# Tuning a nanobody against a bacterial DUF3108 protein

The starting design is a nanobody that lays its CDR3 loop across the strands of a bacterial DUF3108 domain-containing protein, with CDR1, CDR2 and the framework adding contacts around it.

Target: MNALIALLLIAAGFSDPGIPNGEKVVYLGYDQGTTREIIHEVYDKGDHYYSIHKHIDTTRIVTKCWVRKSDFSTIRMIKDRSGRFQLGVESIEGGILVSDGFKDKQSMLKHEGRFYDRHTLIEAFRAFPFDDPGTIEFGFFESNVGTVITGACVYGGIHTIQTEIGDFRCHKLTLGFKSFIVKTLYKVVLAGRSFDFYYEVAEPHRMIYWTDNKDGYMKLIRIENEGE

Starting nanobody: EVQLLESGGGEVQPGGSLRLSCAASGFTMILYTMSWYRQAPGKQREWVSTIGILGNIDYAESVKGRFTISRDNAKNTLYLQMSSLRAEDTAVYYCATRKGFPGFLDSDNALYWGQGTLVTVKP

A model of the two together, with the target as the first chain:
């Protein structure tokens, strides 16, 4: 009775799609007039996934993400720029530990429950229940906001994405926000950008394309390892 | 076009007070993360204080309790009220903001800087 009730009270949401170990893909990233290759690798570590995102440009941004297999919520994220620590976000008992390389400071934010750091969303949205699509609300975290806010993963149907390595039928997911105040602030700050993610319909649902619908995108240009 | 103009620096005795101002144009300040940084001669630039887009405020340990960050939305101006000043507070103080978007690519994550205002605390 109590275990079944607890199971029914856990809302349907992100779940493990079974990402092959060692999957390695390369995107062409474009942002504000410059391009770079971005390498994504994902490793199955048993009870979690570890992913690494590498910018092949002068910034040399490297983002390492640890996510729980059960719901792809963030365990830890570490971002370096040009070999120097920039930002760390870690799930701890009672909240979130934020380590800020620009401030040379750690702080603890009180938070109950699971959260999704923005740098891990590419992985988390891959865990969307495409067989029964709808809108999933989740605890969205951006360190510049300073608290967990309610984000939404909104299903946008099937679209064909053309790439240099072929055409892909993709599920479209859009990042949204529930709070009117947050929506308004993000609309102004983002200067009319919205964020769309396109995941291959064919398993294992790799991300093919991402766009801010203005002047930034990532588009798949190579699959270097499909994983096992 | 983003512009940040600091003012209010000068010489002060230990224990004294100053208020720095940073006039912003080209964006609505309340919708952006605004920060103060400082750079003492021969040292790296260091973070002093931040006021976030939700109004959340944070301070470096070295200034906590002595400095107060605030903003005036009607004037689009950021302030740093400094009190109980010490010789080690001598530095050029910079106002900073992040222009544009915090995109997932994060490739344009540079802070926009003002030209700075000098604060000198006499020995």
């Amino acid at each position: 009775m109590n275990a079944l009730i607890a199971l029914l009270l856990i809302a349907a949401g992100f779940s493990d799609p079974g990402i092959p170990n060692g999957e390695k893909v390369v995107y062409l990233g474009y942002d504000q007039g410059t391009t770079r290759e971005i390498i994504h690798e994902v490793y199955d570590k048993g009870d979690h996934y570890y992913s690494i995102h590498k910018h092949i440009d002068t910034t040399r941004i490297v983002t390492k993400c640890w996510v729980r297999k059960s719901d792809f919520s963030t365990i830890r994220m570490i971002k370096d720029r040009s070999g120097r620590f920039q930002l760390g976000v870690e799930s701890i008992e009672g909240g979130i530990l934020v380590s800020d390389g620009f401030k040379d400071k750690q702080s603890m934010l009180k938070h109950e429950g699971r959260f999704y750091d923005r740098h891990t969303l590419i992985e988390a949205f891959r865990a969307f229940p495409f067989d029964d699509p709808g809108t999933i609300e989740f605890g969205f975290f951006e360190s510049n906001v300073g608290t967990v806010i309610t984000g939404a993963c909104v299903y946008g149907g099937i679209h064909t994405i053309q790439t240099e390595i072929g055409d892909f039928r993709c599920h479209k997911l859009t990042l949204g926000f529930k709070s009117f105040i947050v929506k308004t602030l993000y609309k102004v700050v983002l200067a009319g950008r919205s964020f769309d993610f396109y995941y291959e319909v064919a398993e294992p649902h790799r991300m093919i394309y991402w766009t801010d619908n203005k002047d930034g995108y990532m588009k798949l240009i190579r699959i270097e390892n499909e994983g096992e | 076009e983003v512009q940040l103009l600091e003012s209010g620096g000068g010489e002060v005795q230990p224990g004294g007070s100053l208020r720095l101002s940073c006039a912003a144009s080209g964006f609505t300040m309340i919708l952006y993360t605004m920060s103060w940084y400082r750079q003492a001669p021969g040292k790296q630039r260091e973070w002093v204080s931040t006021i976030g887009i939700l109004g959340n405020i944070d301070y470096a340990e070295s200034v906590k309790g002595r400095f107060t960050i605030s903003r005036d939305n009607a004037k689009n101006t950021l302030y740093l009220q400094m009190s109980s000043l010490r010789a080690e507070d001598t530095a050029v103080y910079y106002c900073a903001t992040r222009k544009g978007f915090p995109g997932f690519l994060d490739s344009d994550n540079a802070l926009y800087w003002g030209q700075g205002t000098l604060v000198t605390v006499k020995p």

The binder's Phe104 and Leu105 rest on a largely hydrophobic patch around target Trp210, while its Asp106 pairs with target Lys79 and Arg118. Numbering is sequential along each chain, not by an antibody scheme. All structures here are predictions, and the binding outcomes are computed from them, not measured.

## 1. What does an aromatic ring do at position 109?

N109F replaces a CDR3 asparagine that only grazes target Arg81, Gln86 and Phe102.

Result: Predicted binding is about the same, so the parent sequence, the best design so far, stays. The ring packs against target Gln86 and Phe102 without evident benefit.

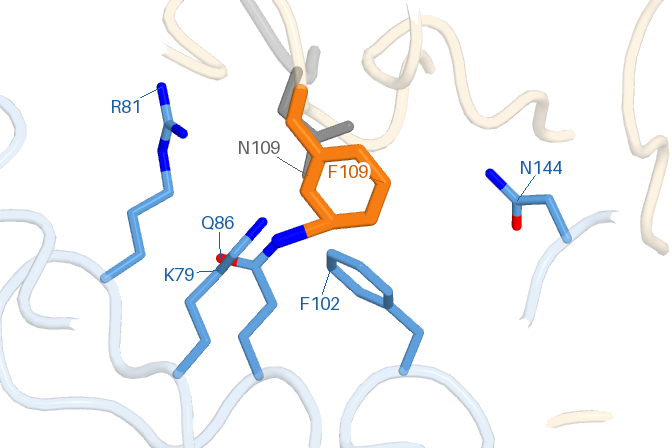
N109F beside target Arg81, Gln86 and Phe102, with the old side chain gray, the new one orange and target residues blue. Each close-up shows one of several predicted models, with close polar atoms joined by dashes; the text goes by what most predictions agree on, which may be fewer bonds.

## 2. Does the length of the acid at position 58 matter?

D58E extends a CDR2 aspartate that forms a salt bridge with target Lys105.

Result: The model sees little difference, and Asp58 stays. The glutamate pairs with target Lys103 instead, apparently an even trade.

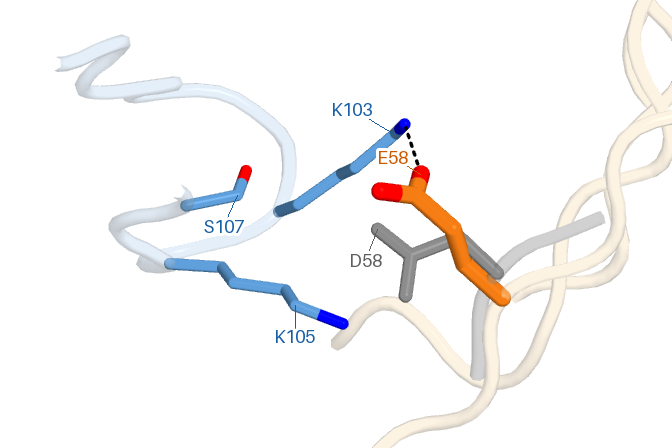
D58E with target Lys103 and Lys105.

## 3. What about a positive charge at position 110?

A110R changes a CDR3 alanine that has no lasting contact with the target.

Result: This mutant is a better predicted binder and becomes the parent sequence. The arginine finds no steady partner either, so any effect is probably indirect. Elsewhere, binder Tyr37 gains a hydrogen bond to the backbone of target Phe102, and the backbone of binder Lys99 bonds to target Asn144.

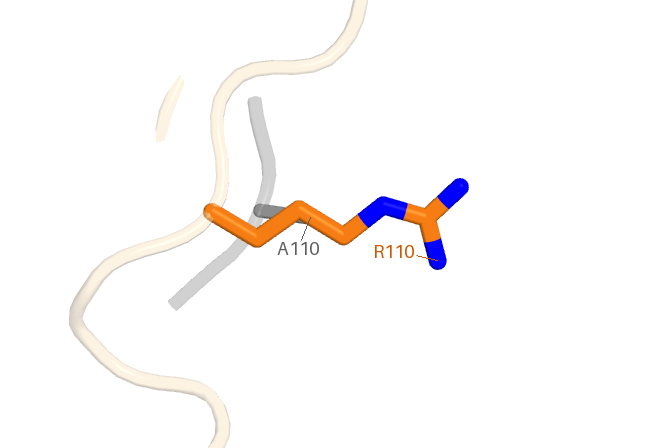
A110R, with no target residue near enough to draw.

## 4. How does an acid fare at position 109?

N109D puts a negative charge on the residue whose backbone hydrogen-bonds to target Gln86.

Result: The mutation is predicted to strengthen binding and is carried forward with A110R. Asp109 forms a salt bridge with target Lys79 and hydrogen-bonds to target Arg81 and Gln86. Aspartate is nearly the same shape as asparagine, so the gain likely comes from matching this basic patch.

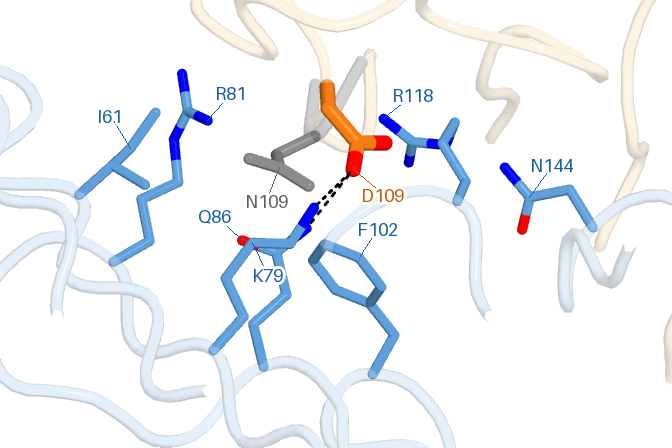
N109D among target Lys79, Arg81, Gln86 and Arg118.

## 5. What does a longer polar side chain do at position 107?

S107Q replaces a CDR3 serine that hydrogen-bonds to target Asp31 and, through its backbone, to target Arg81.

Result: The mutant is a far poorer predicted binder. Gln107 loses those bonds and merely brushes Asp31, perhaps because it is too long to sit as serine does.

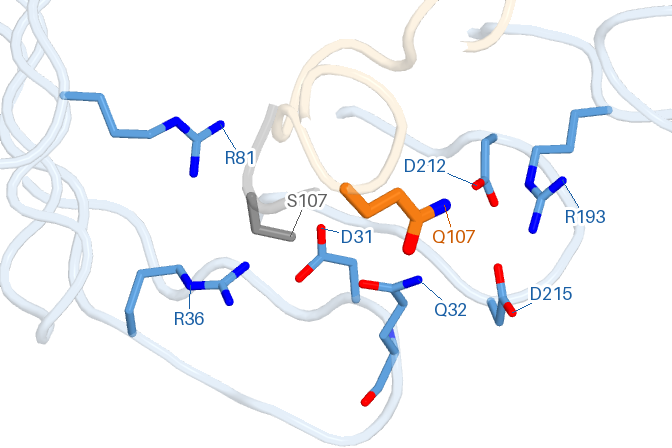
S107Q near target Asp31, Gln32 and Arg81.

## 6. How does arginine behave at position 50?

T50R changes a CDR2 threonine that lies against target Lys103.

Result: By the model, this mutant is far less likely to bind. It cannot be placed reliably on the target, so its contacts are unknown. Crowding and repulsion beside the lysine are plausible causes.

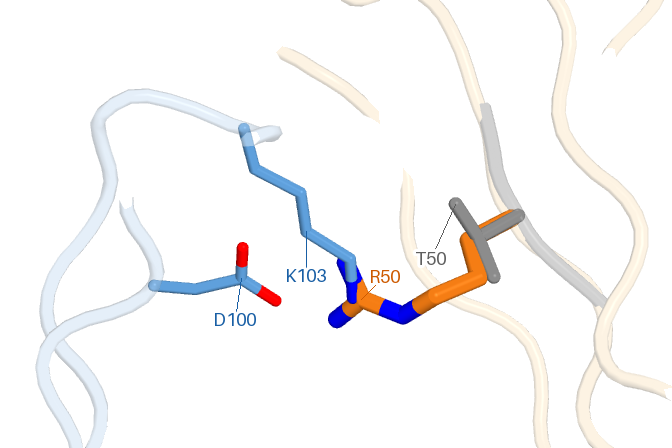
T50R laid onto the parent sequence's pose, beside target Asp100 and Lys103.

## 7. What happens with glycine at position 102?

P102G removes a rigid CDR3 proline that leans on target Arg118.

Result: Predicted binding holds level, and the proline stays. The glycine backbone hydrogen-bonds to target Glu142, while binder Phe104 loses some packing. These changes may cancel out.

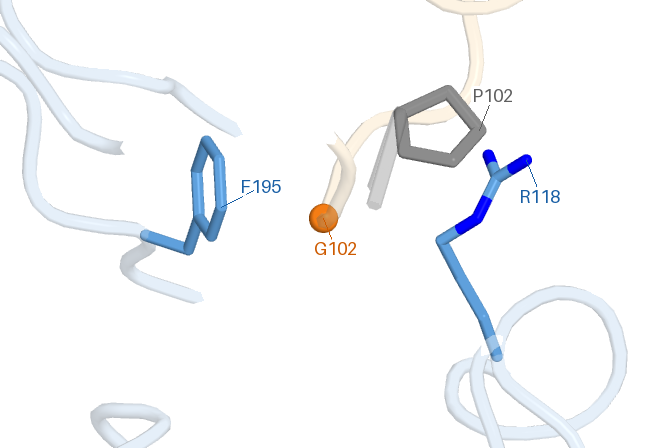
P102G near target Arg118 and Phe195, with the old binder laid onto the new pose.

## 8. How does a large ring fare at position 107?

S107W puts tryptophan in place of the serine bonded to target Asp31 and Arg81.

Result: This is predicted to weaken binding greatly. Trp107 packs against target Asp31 and His55 and hydrogen-bonds to the histidine, but the backbone bond to Arg81 is gone. Together with S107Q, this suggests that the loop needs a small residue here.

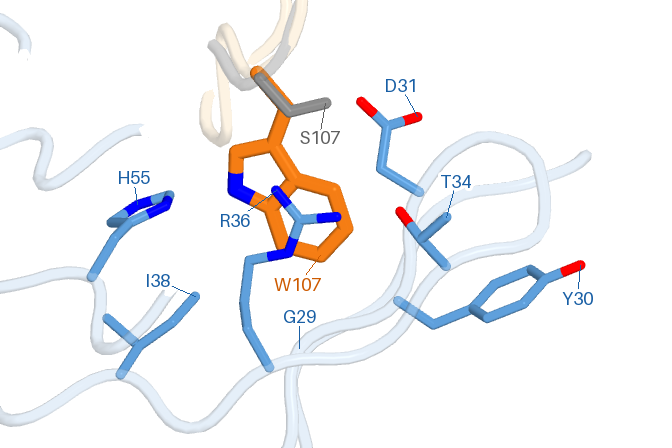
S107W with target Asp31 and His55.

## 9. What does a branched hydrophobic residue do at position 98?

R98I replaces a CDR3 arginine lying against target Phe102 and Asn144.

Result: Binding becomes much less likely in the model. Ile98 still touches Phe102 but not Asn144, so arginine's reach and polar tip probably matter.

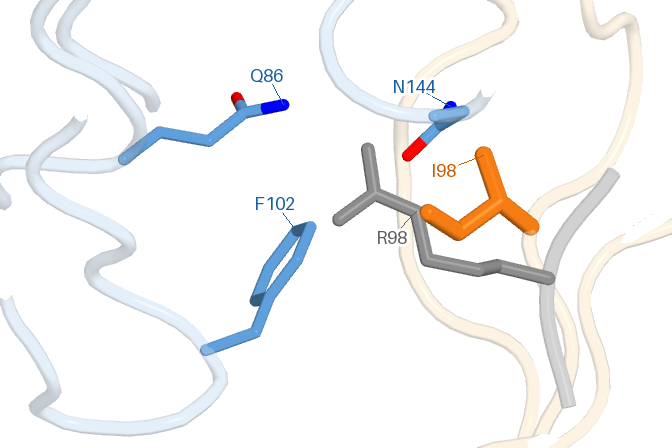
R98I with target Gln86, Phe102 and Asn144.

## 10. What if position 109 has no side chain?

D109G removes the aspartate that pairs with target Lys79 and hydrogen-bonds to target Arg81 and Gln86.

Result: Predicted binding weakens sharply. Gly109 makes only glancing contact. Binder Asp108 picks up a salt bridge to Lys79, but apparently cannot compensate.

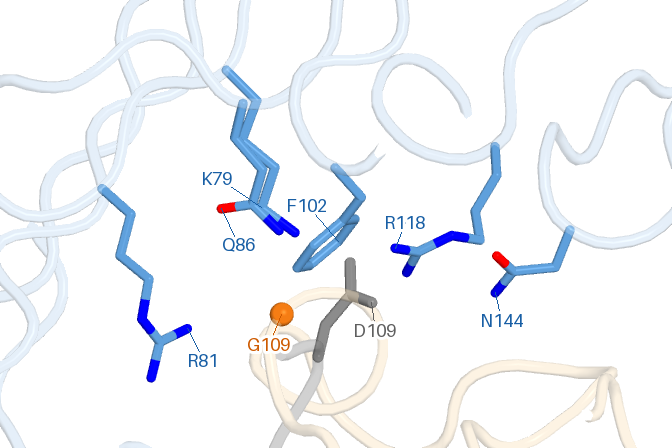
D109G near target Lys79, Arg81 and Gln86.

## 11. What does a hydroxyl do at position 109?

D109S exchanges the same salt-bridging aspartate for a small, neutral serine.

Result: This is a much poorer predicted binder than the parent sequence. Ser109 hydrogen-bonds to target Arg81 and Gln86 but cannot form a salt bridge, which points to charge as the useful property here.

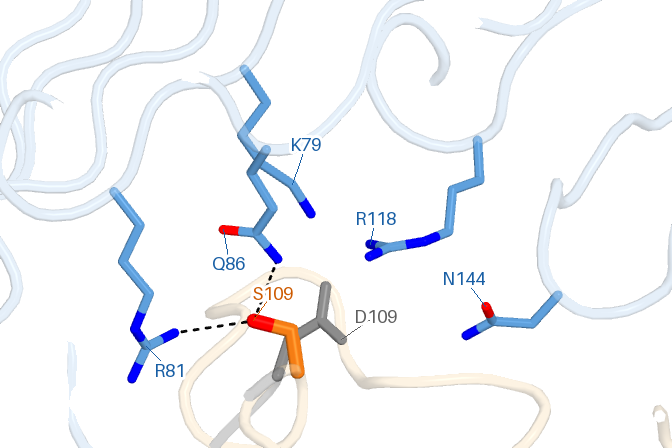
D109S near target Lys79, Arg81 and Gln86.

## 12. How does an acid behave at position 50?

T50D places a negative charge where threonine touches target Lys103.

Result: The prediction hardly moves, and Thr50 stays. Asp50 does form a salt bridge with the lysine, but the cost of shedding water may offset it.

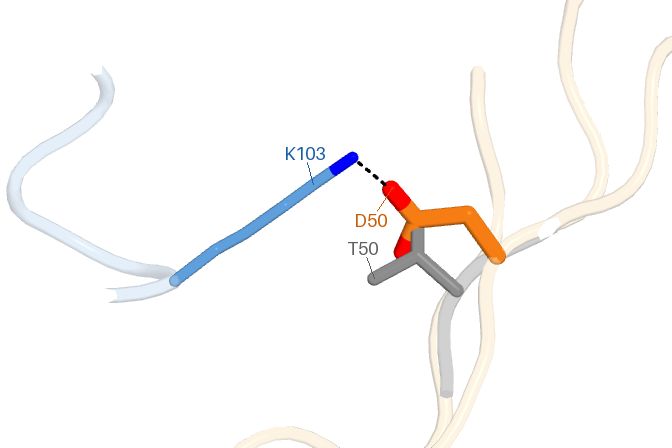
T50D beside target Lys103.

## 13. Does size matter at position 31?

L31A trims a CDR1 leucine that rests on target Val189.

Result: The mutant is more likely to bind, by the model, and becomes the parent sequence. Ala31 touches target Val188 and Val189, and binder Ile53 now reaches Val189 too. A smaller side chain probably lets these loops settle against the target helix. Binder Ser107 loses its hydrogen bond to target Asp31, so that bond seems dispensable.

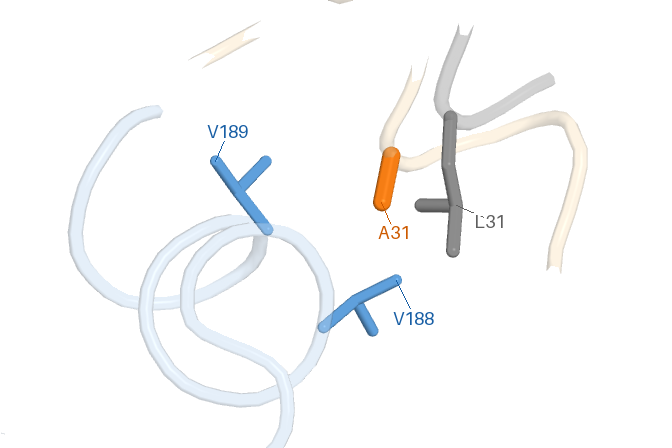
L31A against target Val188 and Val189.

## 14. What does valine do at position 33?

T33V swaps a hydroxyl for a methyl on a CDR1 threonine that hydrogen-bonds to the backbone of target Asn144.

Result: Predicted binding is essentially unchanged, and Thr33 stays. Valine packs against Asn144, which may make up for the lost bond.

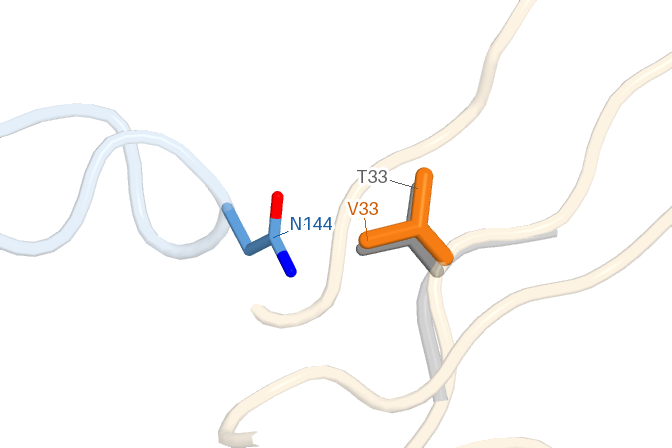
T33V beside target Asn144.

## 15. What does an added hydroxyl do at position 101?

F101Y alters a CDR3 ring nestled among target Arg118, Phe140, Phe177, Leu190 and Phe195.

Result: The model makes this a far poorer binder. Tyr101 hydrogen-bonds to target Arg193 but no longer packs against Arg118, Phe140 or Phe177, and binder Phe104 loses contact with target Leu175 and Phe195. The mostly hydrophobic pocket likely disfavors the hydroxyl, displacing the ring.

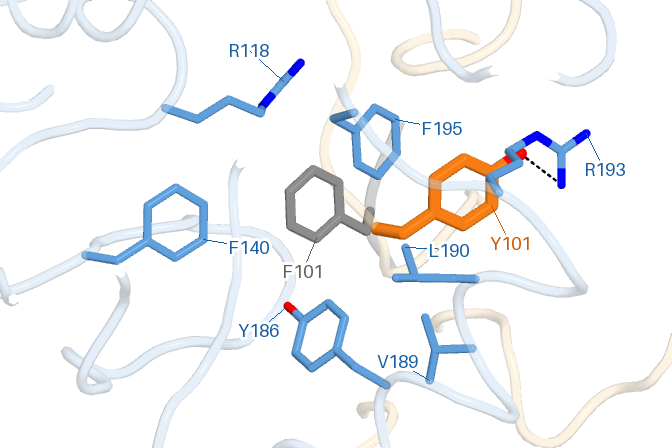
F101Y among target Phe140, Leu190, Arg193 and Phe195.

## 16. How does an amide compare with the acid at position 106?

D106N neutralizes the CDR3 aspartate that forms salt bridges with target Lys79 and Arg118.

Result: The mutation is predicted to weaken binding severely. The nanobody shifts, and Asn106 instead touches target Met218 and hydrogen-bonds to the backbones of target Tyr30 and Tyr217. The charge probably anchors the loop.

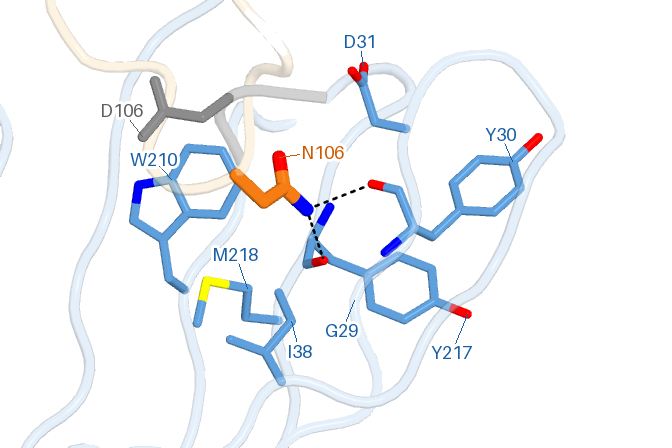
D106N with target Tyr30, Tyr217 and Met218.

## What this target wants from a binder

The best design of the series carries L31A, N109D and A110R. It is a far better predicted binder than the start, with a confidently modelled interface.

Final nanobody: EVQLLESGGGEVQPGGSLRLSCAASGFTMIAYTMSWYRQAPGKQREWVSTIGILGNIDYAESVKGRFTISRDNAKNTLYLQMSSLRAEDTAVYYCATRKGFPGFLDSDDRLYWGQGTLVTVKP

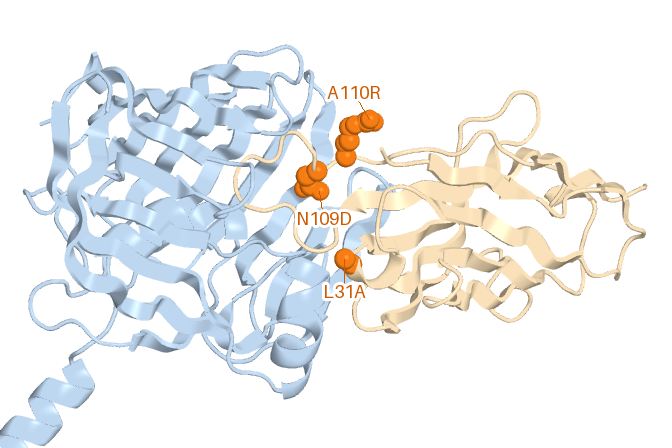
The final complex, with the target pale blue, the binder pale orange and the side chains changed by L31A, N109D and A110R as orange spheres.

The predictions favor a CDR3 that combines hydrophobic packing with well-placed acids. Binder Phe101, Phe104 and Leu105 cover the target surface that includes Phe140, Phe195 and Trp210, though only Phe101 is varied here. Binder Asp106 and Asp109 meet target Lys79 and Arg118. Around this core, the model prefers a small serine at binder position 107, alanine over leucine at 31, and arginine at 98 and 110, the last for no clear structural reason.

The substitutions tried at binder positions 33, 58 and 102 make little predicted difference, as does an acid at 50. The predictions argue against removing the charge at 106 or 109, adding a hydroxyl to Phe101, enlarging Ser107, shortening Arg98 to isoleucine, or placing arginine at 50 beside target Lys103.